User: The target is a TfoX/Sxy family protein from Actinomycetes.

Target sequence: MELLDRVRTLLPDAEEKRMFGGVSFMVEGAMAVAVGPDGLMVRVDRAERESLLDRPGVAEQRMGERVMGGWVRVDAGALAEDAVLREWVGRVVA

Starting binder: SLAEIKAFKAALMKILAGNKAPGNKLSKKTKQDLKDLVKEVKANYKMTESVRSFIDMVKGIKSLEMLEDLIGPLAFLEAAQ

Predicted structure:
Amino acid sequence: MELLDRVRTLLPDAEEKRMFGGVSFMVEGAMAVAVGPDGLMVRVDRAERESLLDRPGVAEQRMGERVMGGWVRVDAGALAEDAVLREWVGRVVA
Amino acid sequence: SLAEIKAFKAALMKILAGNKAPGNKLSKKTKQDLKDLVKEVKANYKMTESVRSFIDMVKGIKSLEMLEDLIGPLAFLEAAQ
Repeated sequence: MELLDRVRTLLPDAEEKRMFGGVSFMVEGAMAVAVGPDGLMVRVDRAERESLLDRPGVAEQRMGERVMGGWVRVDAGALAEDAVLREWVGRVVA
Repeated sequence: SLAEIKAFKAALMKILAGNKAPGNKLSKKTKQDLKDLVKEVKANYKMTESVRSFIDMVKGIKSLEMLEDLIGPLAFLEAAQ
């Protein structure tokens, strides 16, 4: 099953916005996950972000040279296991 | 398209760079520039689903963080092209 469909299953109530070859999932009116062809961006706790960057396939999300402190980027290869994807996506549900 | 991603990202980054308000706030100029961007996009781009989503999200920008949270996914998707 494609990464996008797997995220849909985990966020059945989120509004989706199509974005130029990807999909953004809106939770409580705020962007929470953006899914692209090679992985996803996910909102994380700013205080936890630094430690999460130590995980394989996890990188800073940037906006030019500016680091987005409330987000990480996760490669699709690091999301093969459903339990791993569920843990990442579960962070955006309150 | 890739050209649309690049153009929209560049426009938002220019607006972000011009924001002279403290904290998480948007200056009056920034708010006006975002309104002007919506008008420009409606006038100059075909109204595809992605363009409509972009317009809707720009209209919803009420803070510096929300502006950044739109630029980030555009940069992410641009890199994936």

Expert: Every structure and binding outcome here is computed; none comes from measurement.

User: Binder F8, in helix 1, rests against target F20. Would F8D strengthen the predicted grip?

Expert: No, it weakens it greatly. D8 hardly reaches F20, and a short, charged side chain is probably a poor partner for that ring. The starting design remains the parent.

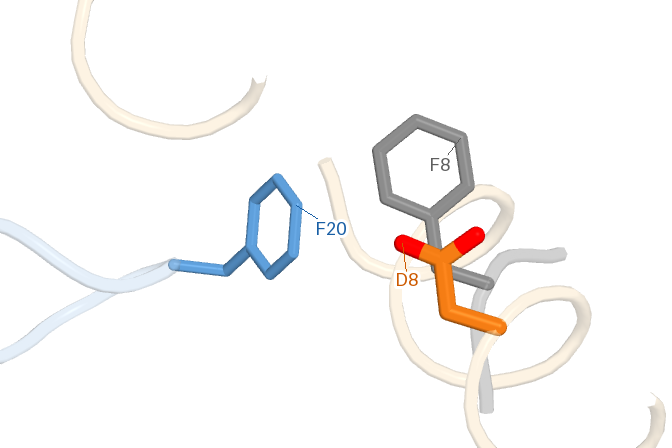
F8D beside target F20, with the old side chain gray, the new one orange and target residues blue. Dashes in these pictures mark polar contacts in a single prediction; the text follows the consensus of the predictions, so the two can differ.

User: Binder L74, in helix 4, contacts target M19 and F20. With L74P, do we lose predicted affinity?

Expert: Yes, it falls steeply, and the binder cannot be placed reliably. Proline may distort the helix while removing a hydrophobic contact. The parent stays.

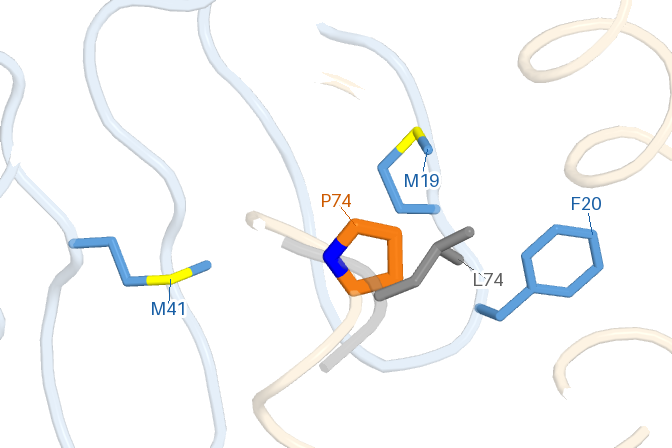
L74P with target M19, F20 and M41.

User: In helix 4, binder F76 touches target G36, L40, M41 and R73, while L77 touches target M19 and G22. Weaker or stronger with F76H and L77F?

Expert: Weaker, as modelled, so both are dropped. H76 keeps only L40 and M41, while F77 adds A34 and G36. Histidine's polarity or phenylalanine's bulk could be responsible.

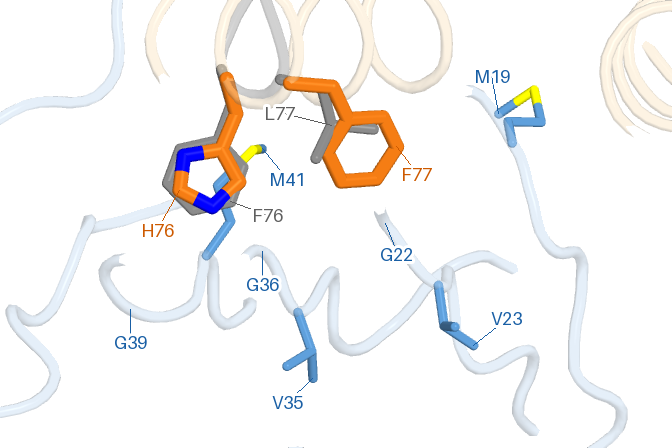
F76H and L77F with target M19, G22, G36 and M41.

User: Does F76L alone, replacing that ring against target G36, L40, M41 and R73, hurt predicted binding?

Expert: No, it helps, and this becomes the parent. L76 trades G36 for A34 and keeps the rest. Leucine may fit this largely nonpolar patch better, although binder E49 and D56 lose their salt bridges to target R18 and K17.

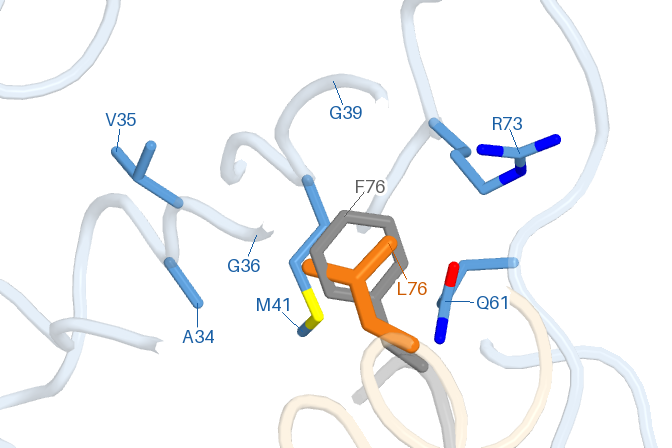
F76L with target A34, G36, M41 and R73.

User: Binder F8 meets target F20, and L76 meets target A34, L40, M41 and R73. Would F8P with L76Q be expected to raise or lower binding?

Expert: Lower it, by a lot, with no trustworthy pose. Proline could disrupt helix 1 and glutamine brings polarity to a greasy patch, but their effects can't be separated. Neither is kept.

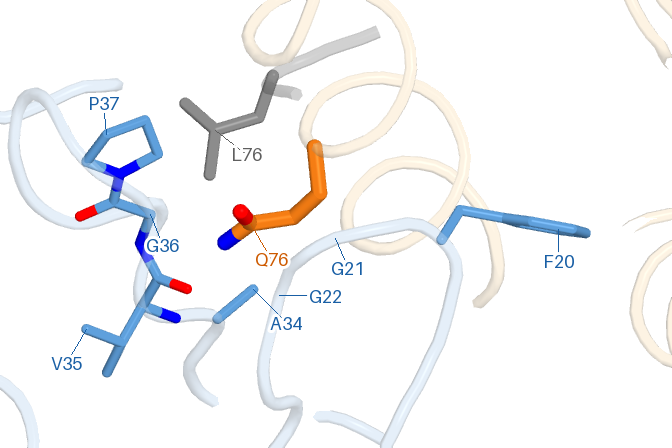
L76Q with target A34, V35 and G36.

User: Binder I5, in helix 1, touches target F20, and L77 now touches target F20 and G22. Are I5M and L77M likely to make the binder stickier?

Expert: No, it is predicted to be less sticky. M5 still meets F20, but M77 keeps only G22. Reduced cover of F20 may matter, though either mutation could be at fault. The parent stands.

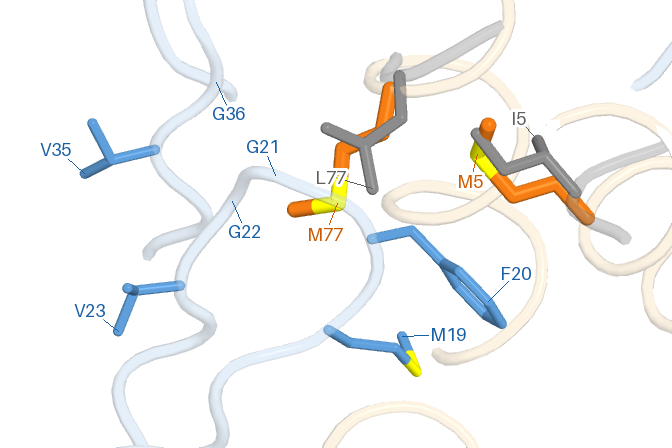
I5M and L77M with target M19, F20 and G22.

User: Binder E68, in helix 4, lies against target M63 and forms a salt bridge with target R66. Would E68L tighten the modelled grip?

Expert: No, it loosens it sharply and is discarded. L68 touches both residues but offers R66 no polar partner, which may be the cost. Binder L16 also loses target M63.

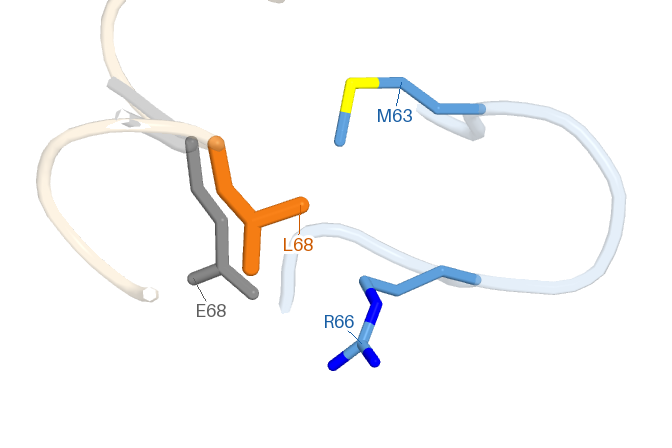
E68L with target M63 and R66.

User: Binder D69, also in helix 4, touches target M31, hydrogen-bonds to W71 and forms a salt bridge with R43. Does D69S cost predicted affinity?

Expert: Yes, a great deal. S69 merely touches W71, and binder E65 loses its own bridge to R43. The carboxylate seems to anchor a polar network, so the parent keeps it.

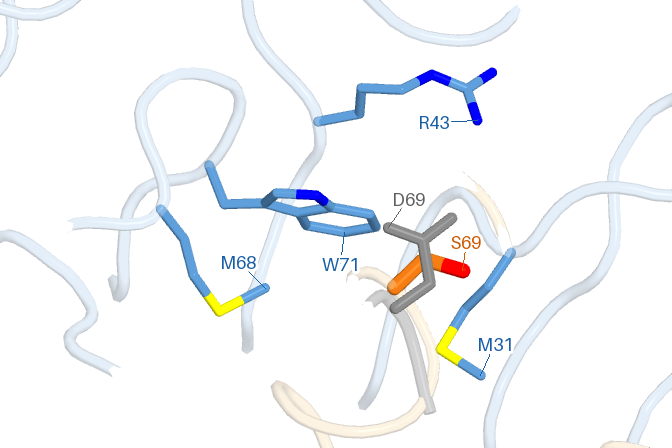
D69S with target M31, R43 and W71.

User: Binder E49, in helix 3, now only grazes target R18. Weaker or stronger with E49Q?

Expert: Neither, by prediction. Q49 hydrogen-bonds to the R18 backbone, but this peripheral contact seems to add little. The parent is unchanged.

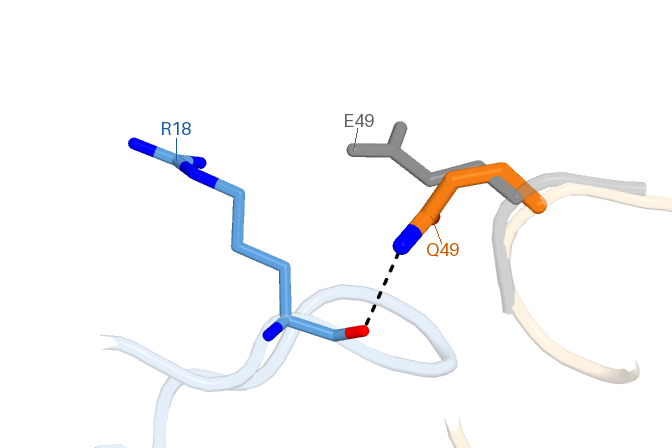
E49Q with target R18.

User: Binder D69 engages target M31, R43 and W71, and L76 sits on target A34, L40, M41 and R73. Do D69S and L76P together hurt computed binding?

Expert: Yes, it suffers badly, and no dependable pose emerges. D69S was already damaging alone, so any added helix strain from proline is conjecture. Both are dropped.

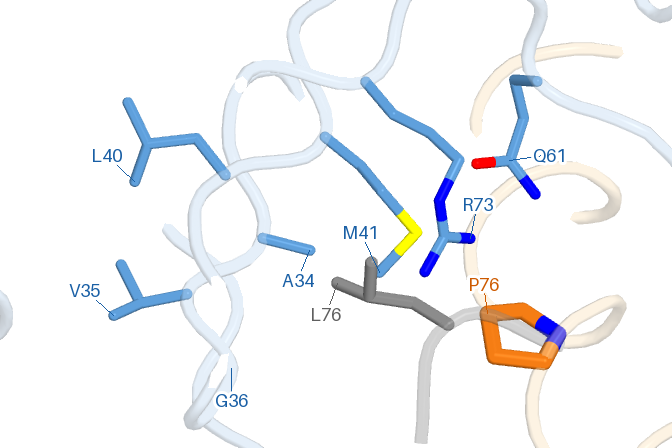
L76P with target A34, L40, M41 and R73.

User: Back to binder E68, which touches target M63 and pairs with R66. Should we expect E68Q to raise or lower binding?

Expert: Neither; it would likely stay level, and the parent stays too. Q68 keeps M63 without the salt bridge. Given the leucine result, polarity appears to matter here more than charge.

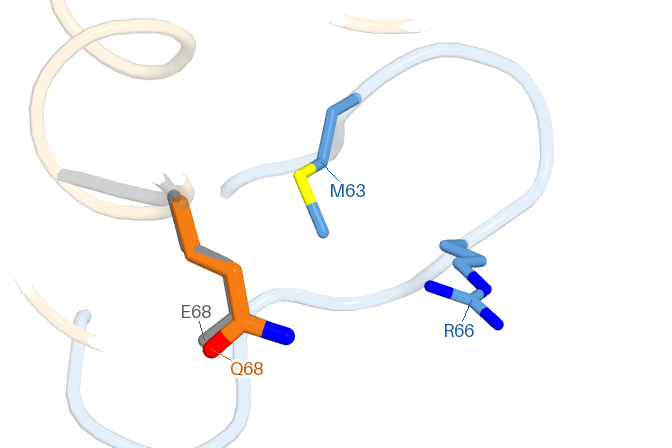
E68Q with target M63 and R66.

User: Binder L16 in helix 1 and I71 in helix 4 both contact target M63. Are L16F and I71L likely to make it stickier?

Expert: No, far less sticky in the model, so neither is retained. Both still touch M63 and F16 adds target R66, while binder L76 loses target M41. These contacts don't readily explain so large a drop.

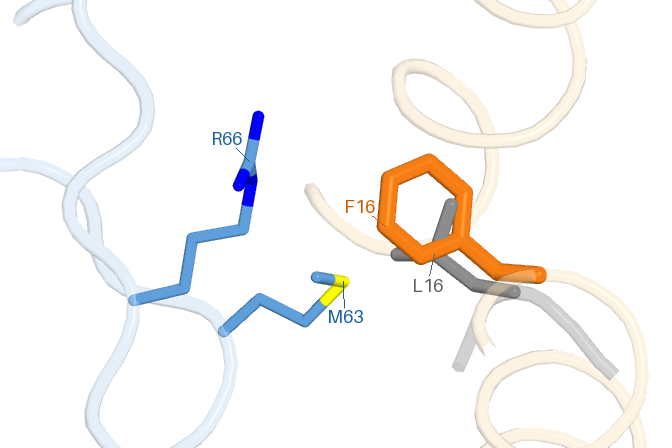
L16F with target M63 and R66.

User: Binder F8 leans on target F20, and A80, at the end of helix 4, on target P37. Would F8Y with A80T strengthen predicted binding?

Expert: No, it weakens it severely, leaving the pose uncertain. Each adds bulk and a hydroxyl at a nonpolar contact, and either might be poorly accommodated. The parent holds.

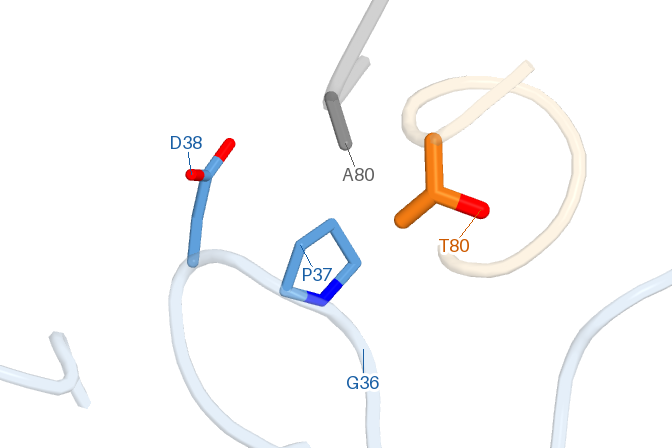
A80T with target G36, P37 and D38.

User: Binder D69 contacts target M31, R43 and W71, while L77 contacts target F20 and G22. If we make D69W and L77Y, does modelled affinity fall?

Expert: Yes, heavily, and both are rejected. W69 touches target A30, R43 and W71 without the salt bridge or hydrogen bond. Y77 reaches target M19, G22 and A34 and hydrogen-bonds to S24 and the V23 and S24 backbone. Those gains may not repay the lost aspartate, though neither mutation is isolated here.

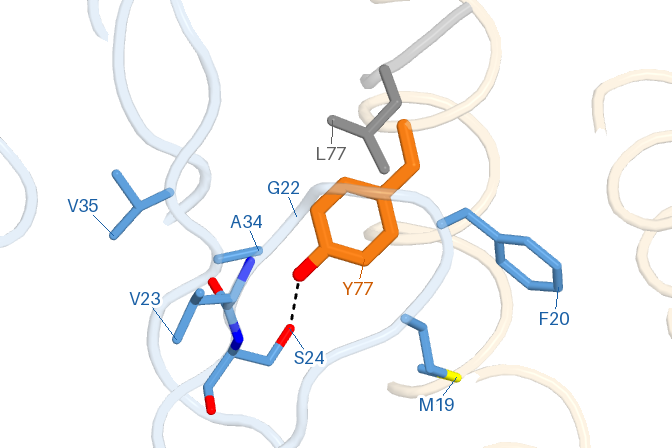
L77Y with target M19, G22, V23, S24 and A34.

User: Binder P73, within helix 4, touches target M31, A34 and M41. Weaker or stronger with P73L?

Expert: Stronger, in the prediction, making this the new parent. L73 contacts target M19 and M31, binder M57 gains target M26, and binder D56 regains its bridge to K17. Leucine plausibly suits the methionines and makes a steadier helix.

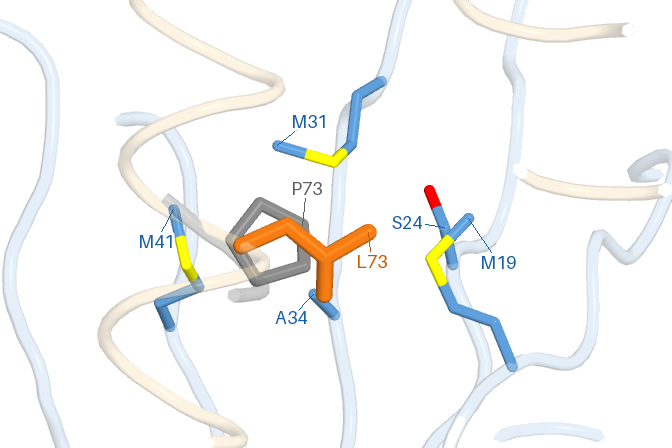
P73L with target M19, M31, A34 and M41.

User: Binder L77 now lies against target M19 and F20. Does L77Y alone harm predicted binding?

Expert: Yes, binding suffers, so leucine stays. Y77 keeps both contacts and adds target G22, but binder L73 loses target M19 and L76 loses target A34. The larger ring may unseat its neighbours.

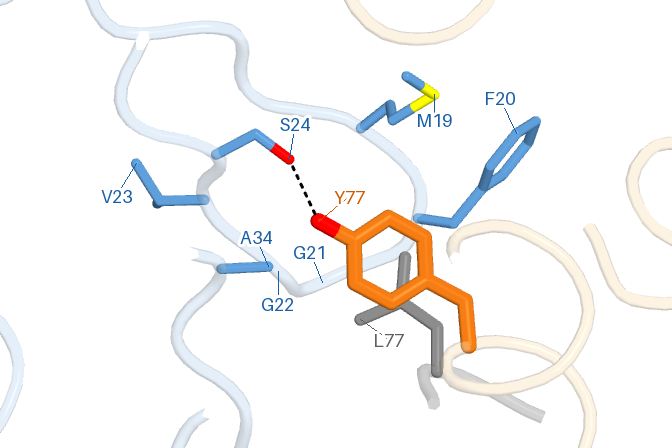
L77Y with target M19, F20, G22 and A34.

User: Binder M57, in helix 3, touches target K17, M19 and M26. Binder A75, in helix 4, just brushes target Q61, R62 and R73. Would M57L with A75Y be expected to raise or lower binding?

Expert: Raise it, most likely, and both enter the parent. L57 keeps K17 and M26, while Y75 lies against target M63 and G64. The ring may cover loop surface that alanine couldn't reach, but the credit belongs to the pair.

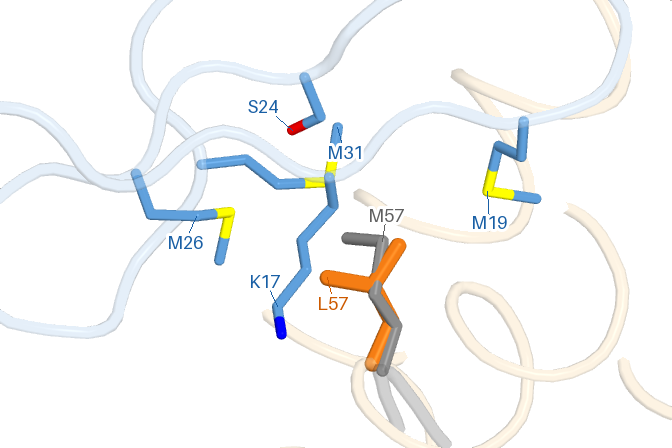
M57L with target K17, M19 and M26.

User: Binder D69 still bridges to target R43, hydrogen-bonds to W71 and touches M31. Is D69W alone likely to make this parent stickier?

Expert: No, the prediction is much less sticky, and aspartate stays. W69 contacts target S24, M31, M41 and W71 but loses both polar bonds, and binder E65 loses its bridge to target R46. As with serine, the missing carboxylate is the likely reason.

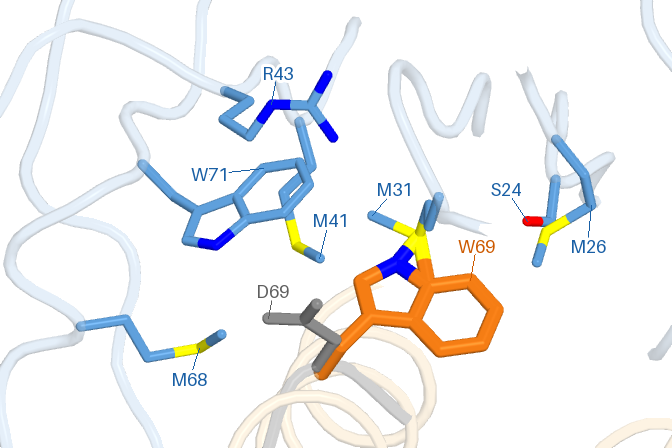
D69W with target S24, M31, M41, R43 and W71.

User: Which design comes out best overall?

Expert: The one carrying M57L, P73L, A75Y and F76L. Its modelled interface is confident, and it is predicted to bind far better than the start.

Its sequence: SLAEIKAFKAALMKILAGNKAPGNKLSKKTKQDLKDLVKEVKANYKMTESVRSFIDLVKGIKSLEMLEDLIGLLYLLEAAQ

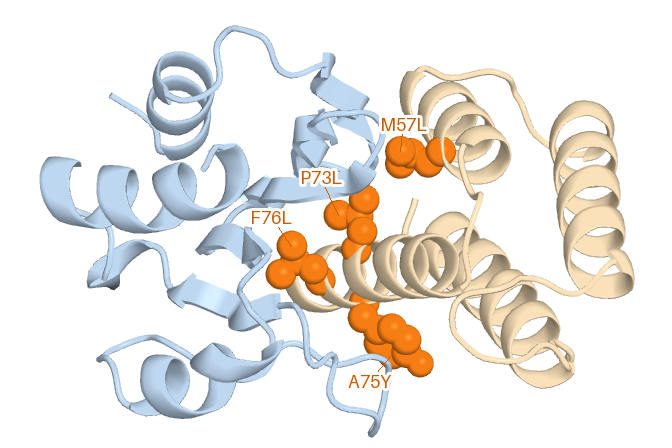
The final complex, with the target pale blue, the binder pale orange and side chains that differ from the start as orange spheres.

User: What does this target want from a binder?

Expert: The predictions favor a hydrophobic face with a firm acidic anchor. Helix 4 carries much of it, with leucines at binder positions 73, 74, 76 and 77 covering target M19, F20, M31, A34 and M41. Binder F8 also covers target F20. Binder L16, I71 and Y75 gather around target M63, with Y75 supported only alongside L57.

The anchor is binder D69, against target R43 and W71, with binder E65 pairing with target R43 and R46. Binder position 68 appears to need a polar side chain, and both 68 and 49 accept glutamine in place of glutamate.

The predictions argue against replacing D69, or putting aspartate at 8, leucine at 68, proline at 73 or 74, or tyrosine at 77. They also prefer leucine to phenylalanine at 76, suggesting that fit counts for more than bulk.